An antibody Fv against a Microbacteriaceae cupin

A glutamate on one strand of the target sits cupped by an antibody loop, hydrogen-bonded to both backbone and side chain. The target is a cupin domain-containing protein from Microbacteriaceae. Structures and outcomes alike are computed here: a prediction, not an experiment, decides each comparison.

Target: MSHGDVQLESENFRVTQWVLQPEEEIPLHLHEHHYVVVPLVNGTLKVVPTEGDSFELALTKGVAYERSAGAHHVVGNAGSEELRFLEVENLHTGLTG

Starting Fv: VH: EVQLLESGGGLVQPGGSLRLSCAASGFTFSDYGMSWVRQAPGKGLEWVSAISWGGRRTYYADSVKGRFTISRDNSKNTLYLQMNSLRAEDTAVYYCAKGETYWDYWGQGTLVTVSS VL: DIQMTQSPSSLSASVGDRVTITCRASQSIFDYLNWYQQKPGKAPKLLIYAASALRSGVPSRFSGSGSGTDFTLTISSLQPEDFATYYCQQVIIRPPWTFGQGTKVEIK

Numbering is sequential along each chain. Antibody residues carry VH or VL; all others are the target's. The glutamate is E23, held by CDR-H2, with VH W53 lying beside it. CDR-H3 meets P27 and L28, and CDR-L3 meets the N-terminus. Each mutant is compared with the parent, the best design so far.

What happens with VH G33→Y, VH G54→F and VL F30→V? The mutant comes out far behind in the prediction, with no reliable placement on the target. The glycines lay near E25 and E23, and the phenylalanine against M1. The new rings may crowd the acidic strand, but there are no dependable contacts to confirm it.

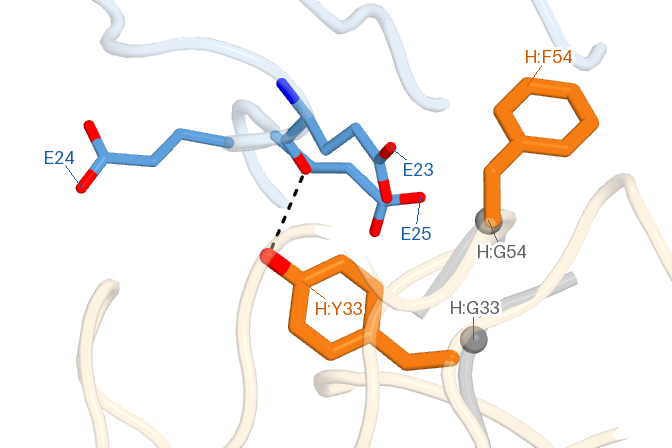
VH G33→Y and G54→F near E23, E24 and E25, with old side chains gray, new ones orange and target residues blue. Throughout, dashed lines are the polar contacts of just the one model drawn; a bond that most other predictions lack is treated as absent in the text.

How about VH S52→R, VH T101→N and VL R94→F? This one falls behind. VH N101 gains a hydrogen bond to E25, but VH R52 loses serine's bond to E23, and VL F94 trades bonds to S2 and H3 for packing on E24. The lost polar contacts probably outweigh the gain.

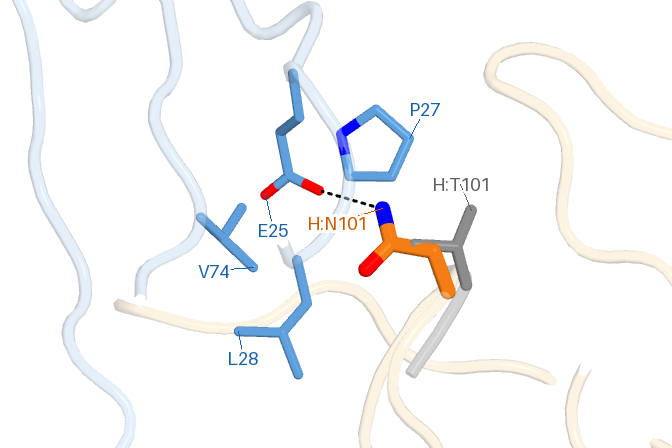
VH T101→N beside E25, P27, L28 and V74.

What do VH Y102→S, VL F30→S and VL Y32→W do? They come out ahead and make the new parent. Both serines give up contacts, with L28 and M1 respectively, while VH W103 settles against L28 and V74. In CDR-L1, where tyrosine reached only P27, VL W32 also covers W18, I26 and H29. The broader ring plausibly suits this largely nonpolar patch, though the changes share the credit.

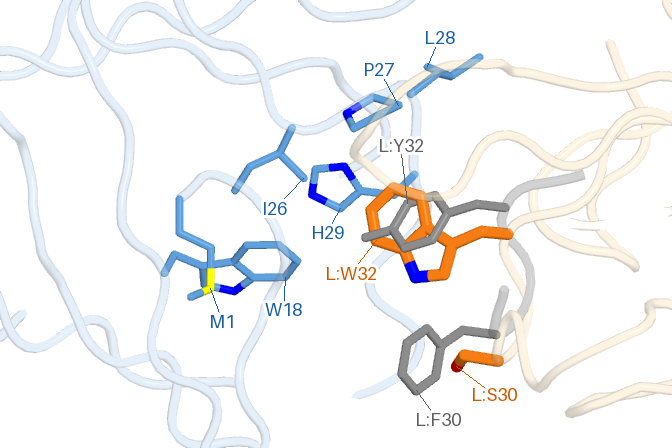
VL Y32→W and F30→S near M1, W18, I26, P27, L28 and H29.

Where do VH E100→R, VH W103→S and VL I92→T lead? To a draw, so the parent stays. Arginine turns a like-charge encounter with E25 into a salt bridge, but serine abandons tryptophan's packing on L28, V48 and V74. These effects may cancel; VL position 92 only grazes the target either way.

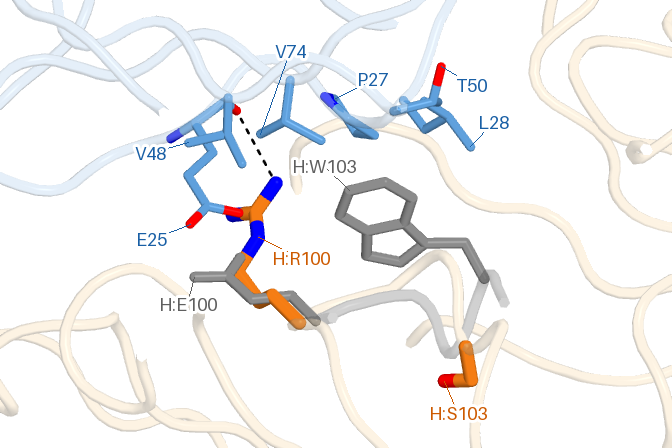
VH E100→R and W103→S among E25, P27, L28, V48 and V74.

And VH G33→D, VL I92→V and VL R94→Q? The prediction puts them behind. VL V92 picks up H3, but the aspartate brings another negative charge near E25. The parent's VL R94 forms a salt bridge with E24, which glutamine reduces to a hydrogen bond. Both charge changes look unfavorable beside an acidic strand.

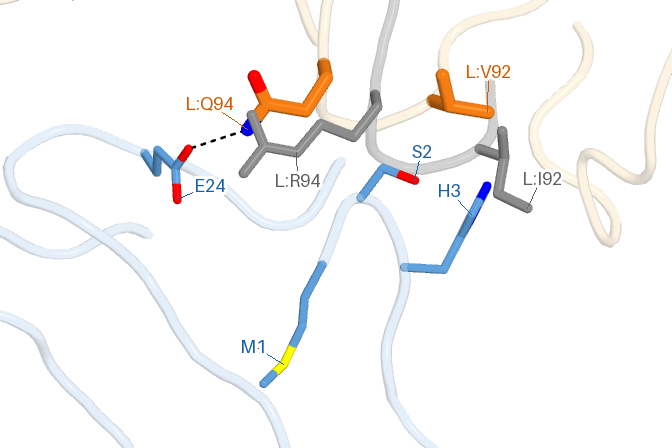
VL R94→Q and I92→V near M1, S2, H3 and E24.

What follows from VH W53→R, VH T101→S and VL I93→T? The mutant drops far behind and has no dependable pose. VH W53 spanned E23, E25, K46 and G76 through A78, VH T101 touched P27, and VL I93 lay against S2, H3, W18 and P27. Losing nonpolar surface on both chains may be the cause.

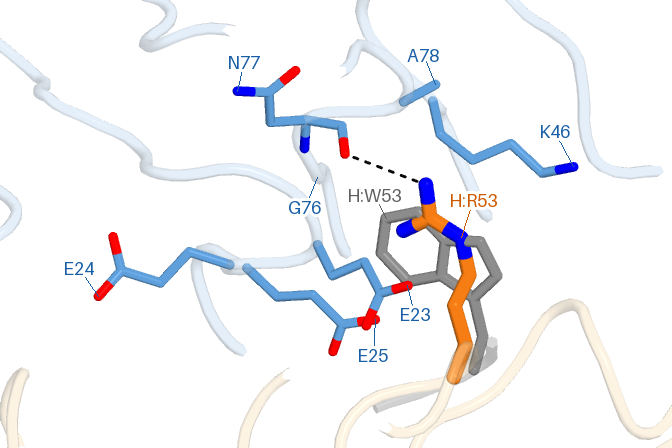
VH W53→R amid E23, E25, K46, G76, N77 and A78.

How do VH R56→K, VH E100→Q and VL R94→Y fare? They come out ahead, and all are carried forward. Lysine keeps the backbone bond to E23. Glutamine still rests on E25, now without charge repulsion. Tyrosine gives up the E24 salt bridge but lies along M1, S2 and H3, adding hydrogen bonds. Either of the latter changes could explain the gain.

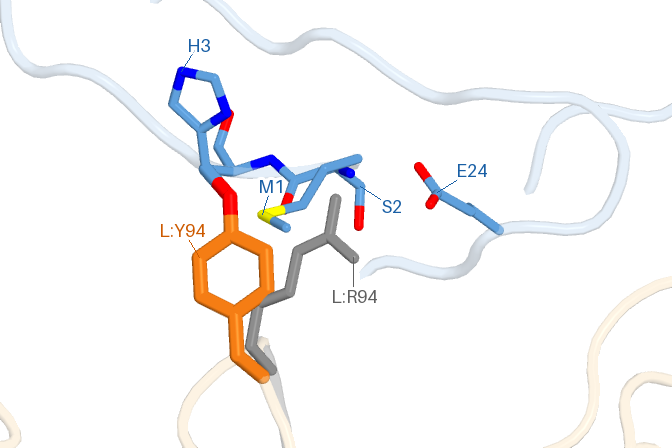
VL R94→Y beside M1, S2, H3 and E24.

What of VH G33→F, VL W32→E and VL I93→F? Together they land far behind. VH F33 presses on E25, VL E32 loses tryptophan's hold on the W18 patch, and VL F93 retains only H3. A carboxylate is probably a poor substitute for a ring on that surface.

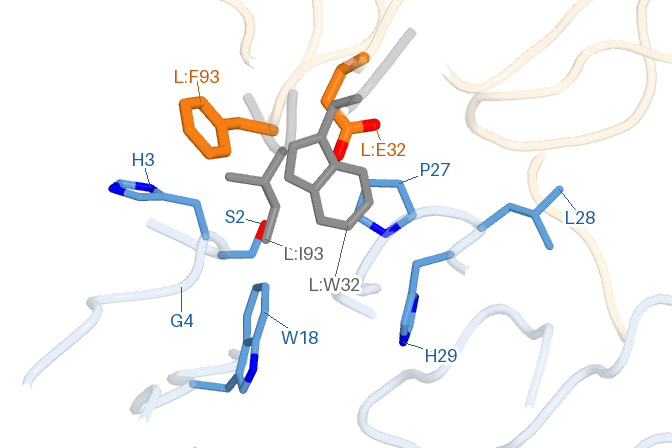
VL I93→F and W32→E near S2, H3, W18, P27 and H29.

Now VH Y32→S, VH G33→L and VL I93→G: which way do they go? Behind the parent. Serine lets go of V48, and leucine merely brushes E25. Glycine makes a backbone bond to M1 but has no side chain to lay against W18 and P27. A new salt bridge from VH R57 to E24 apparently cannot make up for the losses.

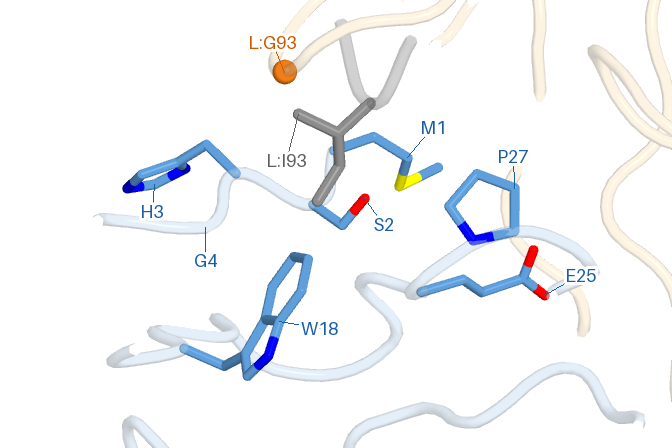
VL I93→G near M1, S2, H3, W18 and P27.

What comes of VH Q100→W, VH T101→S and VL W32→Y? This mutant also trails. The VH contacts hardly differ, with E25 still covered and P27 just grazed. VL Y32 keeps W18, I26 and P27 but misses H29, and VL I93 slips off P27, suggesting that the smaller ring fills the patch less well.

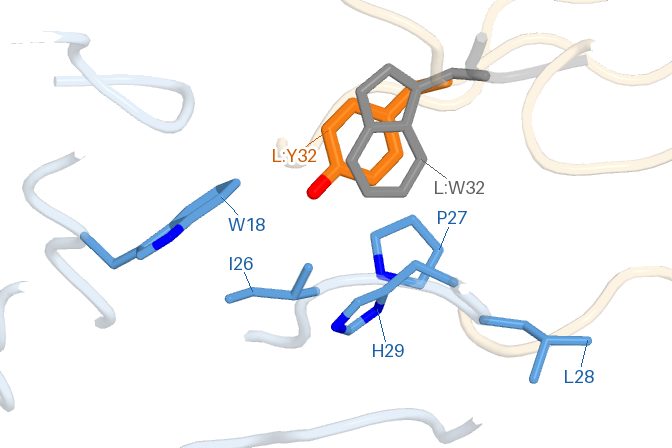
VL W32→Y against W18, I26, P27, L28 and H29.

What does VL I92→G do alone? It comes out ahead and joins the parent. The isoleucine had no lasting contact, and glycine only skims S2, H3 and P27. Elsewhere, VL I93 leaves P27, while VL Y49 gains H29 and VL A53 gains L30. Removing the side chain may let CDR-L3 relax and the light chain seat differently.

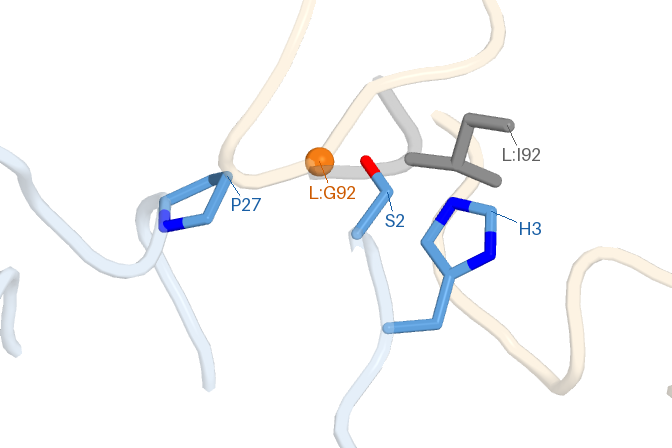
VL I92→G near S2, H3 and P27.

How does the Fv take VH G54→Y, VL A53→F and VL Q90→N? It ends up far behind. Tyrosine keeps the backbone bond to E23, phenylalanine still meets L30, and asparagine loses a faint touch on H3. These contacts explain little, although packing on V74, H29 and S2 fades elsewhere, hinting at a shifted fit.

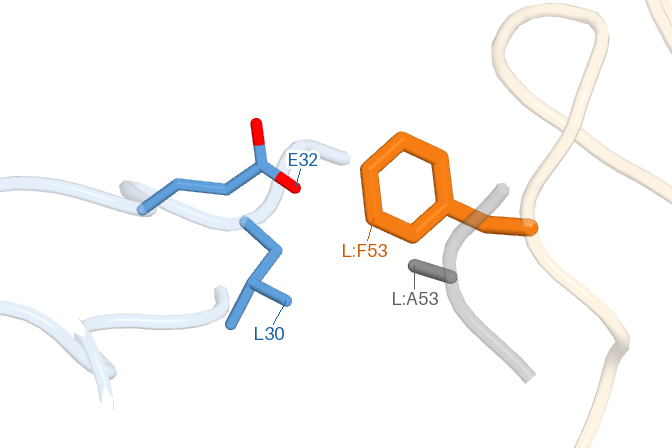
VL A53→F beside L30 and target E32.

And VL Y94→D by itself? The prediction places it behind. In this parent, tyrosine covers M1, S2 and E24 and hydrogen-bonds to S2 and E24; aspartate scarcely reaches M1. The loss belongs to this position, probably because a short acid supplies little packing and is ill matched to E24.

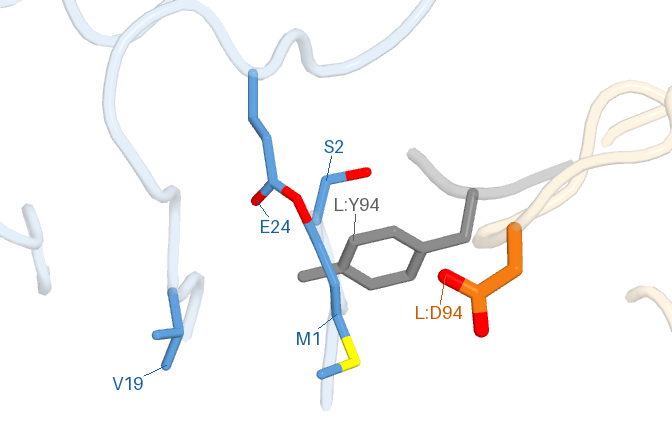
VL Y94→D near M1, S2, V19 and E24.

What about VH D31→T, VH G54→R and VL A50→I? They finish level, and none is kept. Threonine retains the backbone bond to K46 but loses the bond to target S54. Arginine keeps its hold on E23 and reaches the A78 backbone, while isoleucine meets H29. VH position 54 can evidently accommodate a long, flexible side chain.

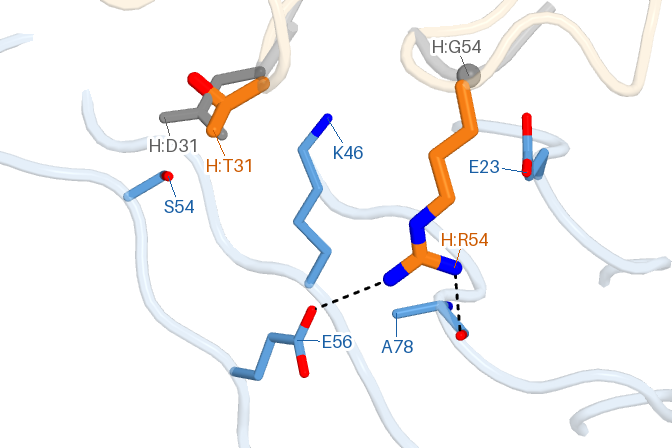
VH G54→R and D31→T near E23, K46, target S54 and A78.

Where do VH W53→V, VL W32→L and VL Y49→F leave the design? Far behind, with no trustworthy pose. Both tryptophans covered broad surfaces that smaller aliphatic groups are unlikely to match. Phenylalanine also lacks the hydroxyl with which framework residue VL Y49 presumably bonded to H72.

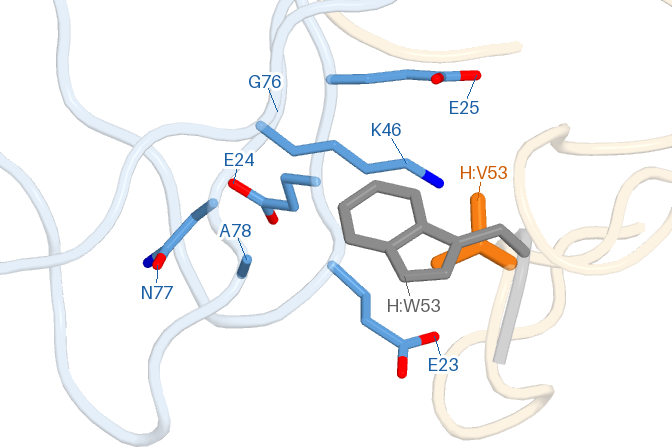
VH W53→V, laid onto the parent's pose, near E23, K46, G76, N77 and A78.

What happens with VH D31→Y, VH W53→Y and VL W32→N? The mutant comes out far behind. VH Y31 still bonds to K46 but only rests against target S54. VH Y53 keeps E23 and K46 and bonds to the N77 backbone, yet leaves G76 and A78. Asparagine abandons W18, I26 and H29. Lost ring coverage again seems the likely cost.

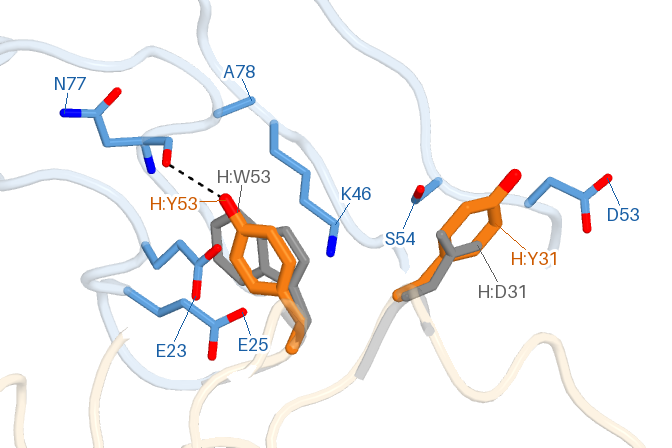
VH W53→Y and D31→Y near E23, K46, target S54, N77 and A78.

How do VH S52→G, VH K56→W and VL V91→I compare? They slip behind. Tryptophan preserves lysine's contacts with E23, and isoleucine preserves valine's with H3 and P27. Glycine, however, forfeits serine's hydrogen bond to E23, a plausible cause alongside VH W103 leaving V74.

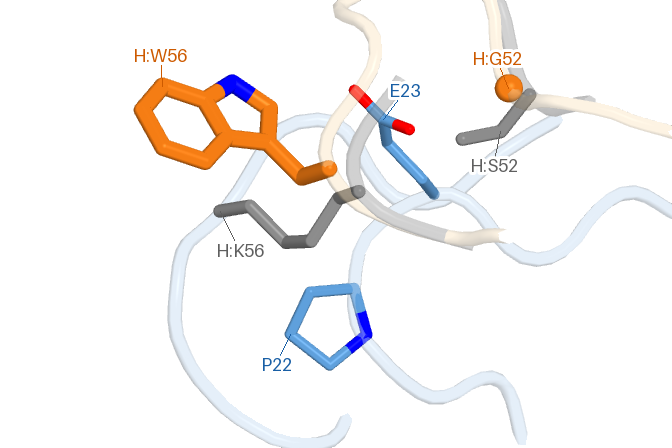
VH K56→W and S52→G beside P22 and E23.

What is the effect of VH K56→M, VL W32→S and VL A50→V? The prediction leaves them far behind. Methionine keeps the E23 backbone bond and adds P22, and valine meets H29. Serine, though, barely reaches H3 and P27, uncovering the patch tryptophan filled. Every mutant that replaces VL W32 loses ground, although each carries other changes too.

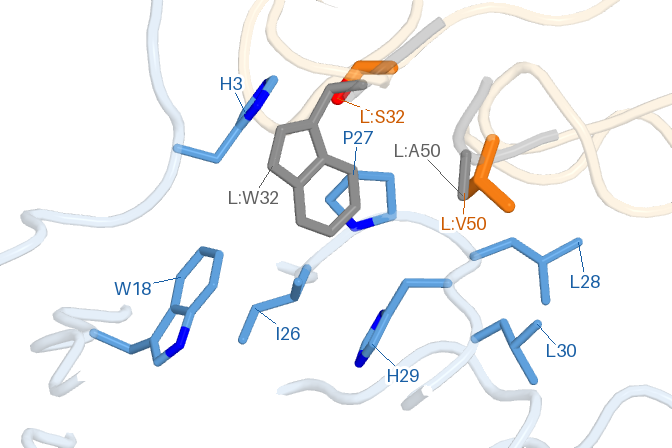
VL W32→S and A50→V near H3, W18, I26, P27, H29 and L30.

The best design overall is the parent formed by VL I92→G. It also carries VH R56→K, E100→Q and Y102→S, and VL F30→S, Y32→W and R94→Y. It comes out far ahead of the start, with a confidently predicted interface.

Final Fv: VH: EVQLLESGGGLVQPGGSLRLSCAASGFTFSDYGMSWVRQAPGKGLEWVSAISWGGKRTYYADSVKGRFTISRDNSKNTLYLQMNSLRAEDTAVYYCAKGQTSWDYWGQGTLVTVSS VL: DIQMTQSPSSLSASVGDRVTITCRASQSISDWLNWYQQKPGKAPKLLIYAASALRSGVPSRFSGSGSGTDFTLTISSLQPEDFATYYCQQVGIYPPWTFGQGTKVEIK

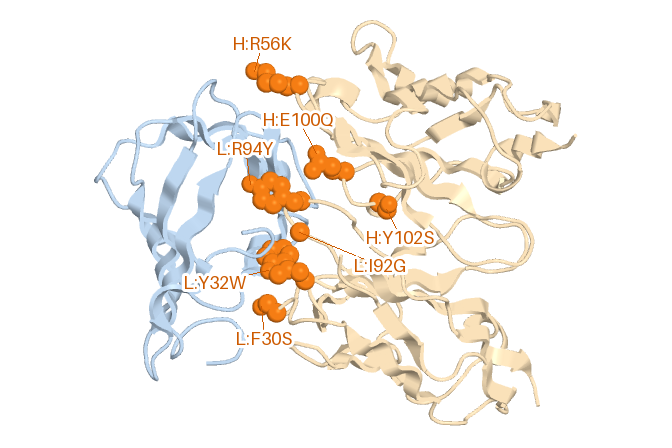
The whole final complex, with the target pale blue, the Fv pale orange and side chains that differ from the start as orange spheres.

So what does this target want? The predictions favor broad aromatic cover: VH W53 between E23, K46 and G76 through A78, and VL W32 over W18, I26, P27 and H29. VH W103 adds packing on L28, V48 and V74, and VL Y49 meets H72. Around E23, they favor the hydroxyl of VH S52 and the backbone bonds of VH positions 54 to 56, with a neutral glutamine at VH 100 facing E25. In CDR-L3, they favor glycine at VL 92, isoleucine at VL 93 against W18, and tyrosine at VL 94 along the N-terminus.

They disfavor replacing VH W53 or VL W32, adding acids near E24 and E25, enlarging VH G33, and putting rings at VH 54. Only the preferences for VL G92 over isoleucine and VL Y94 over aspartate rest on single changes; the rest are inferred from combinations and modelled contacts.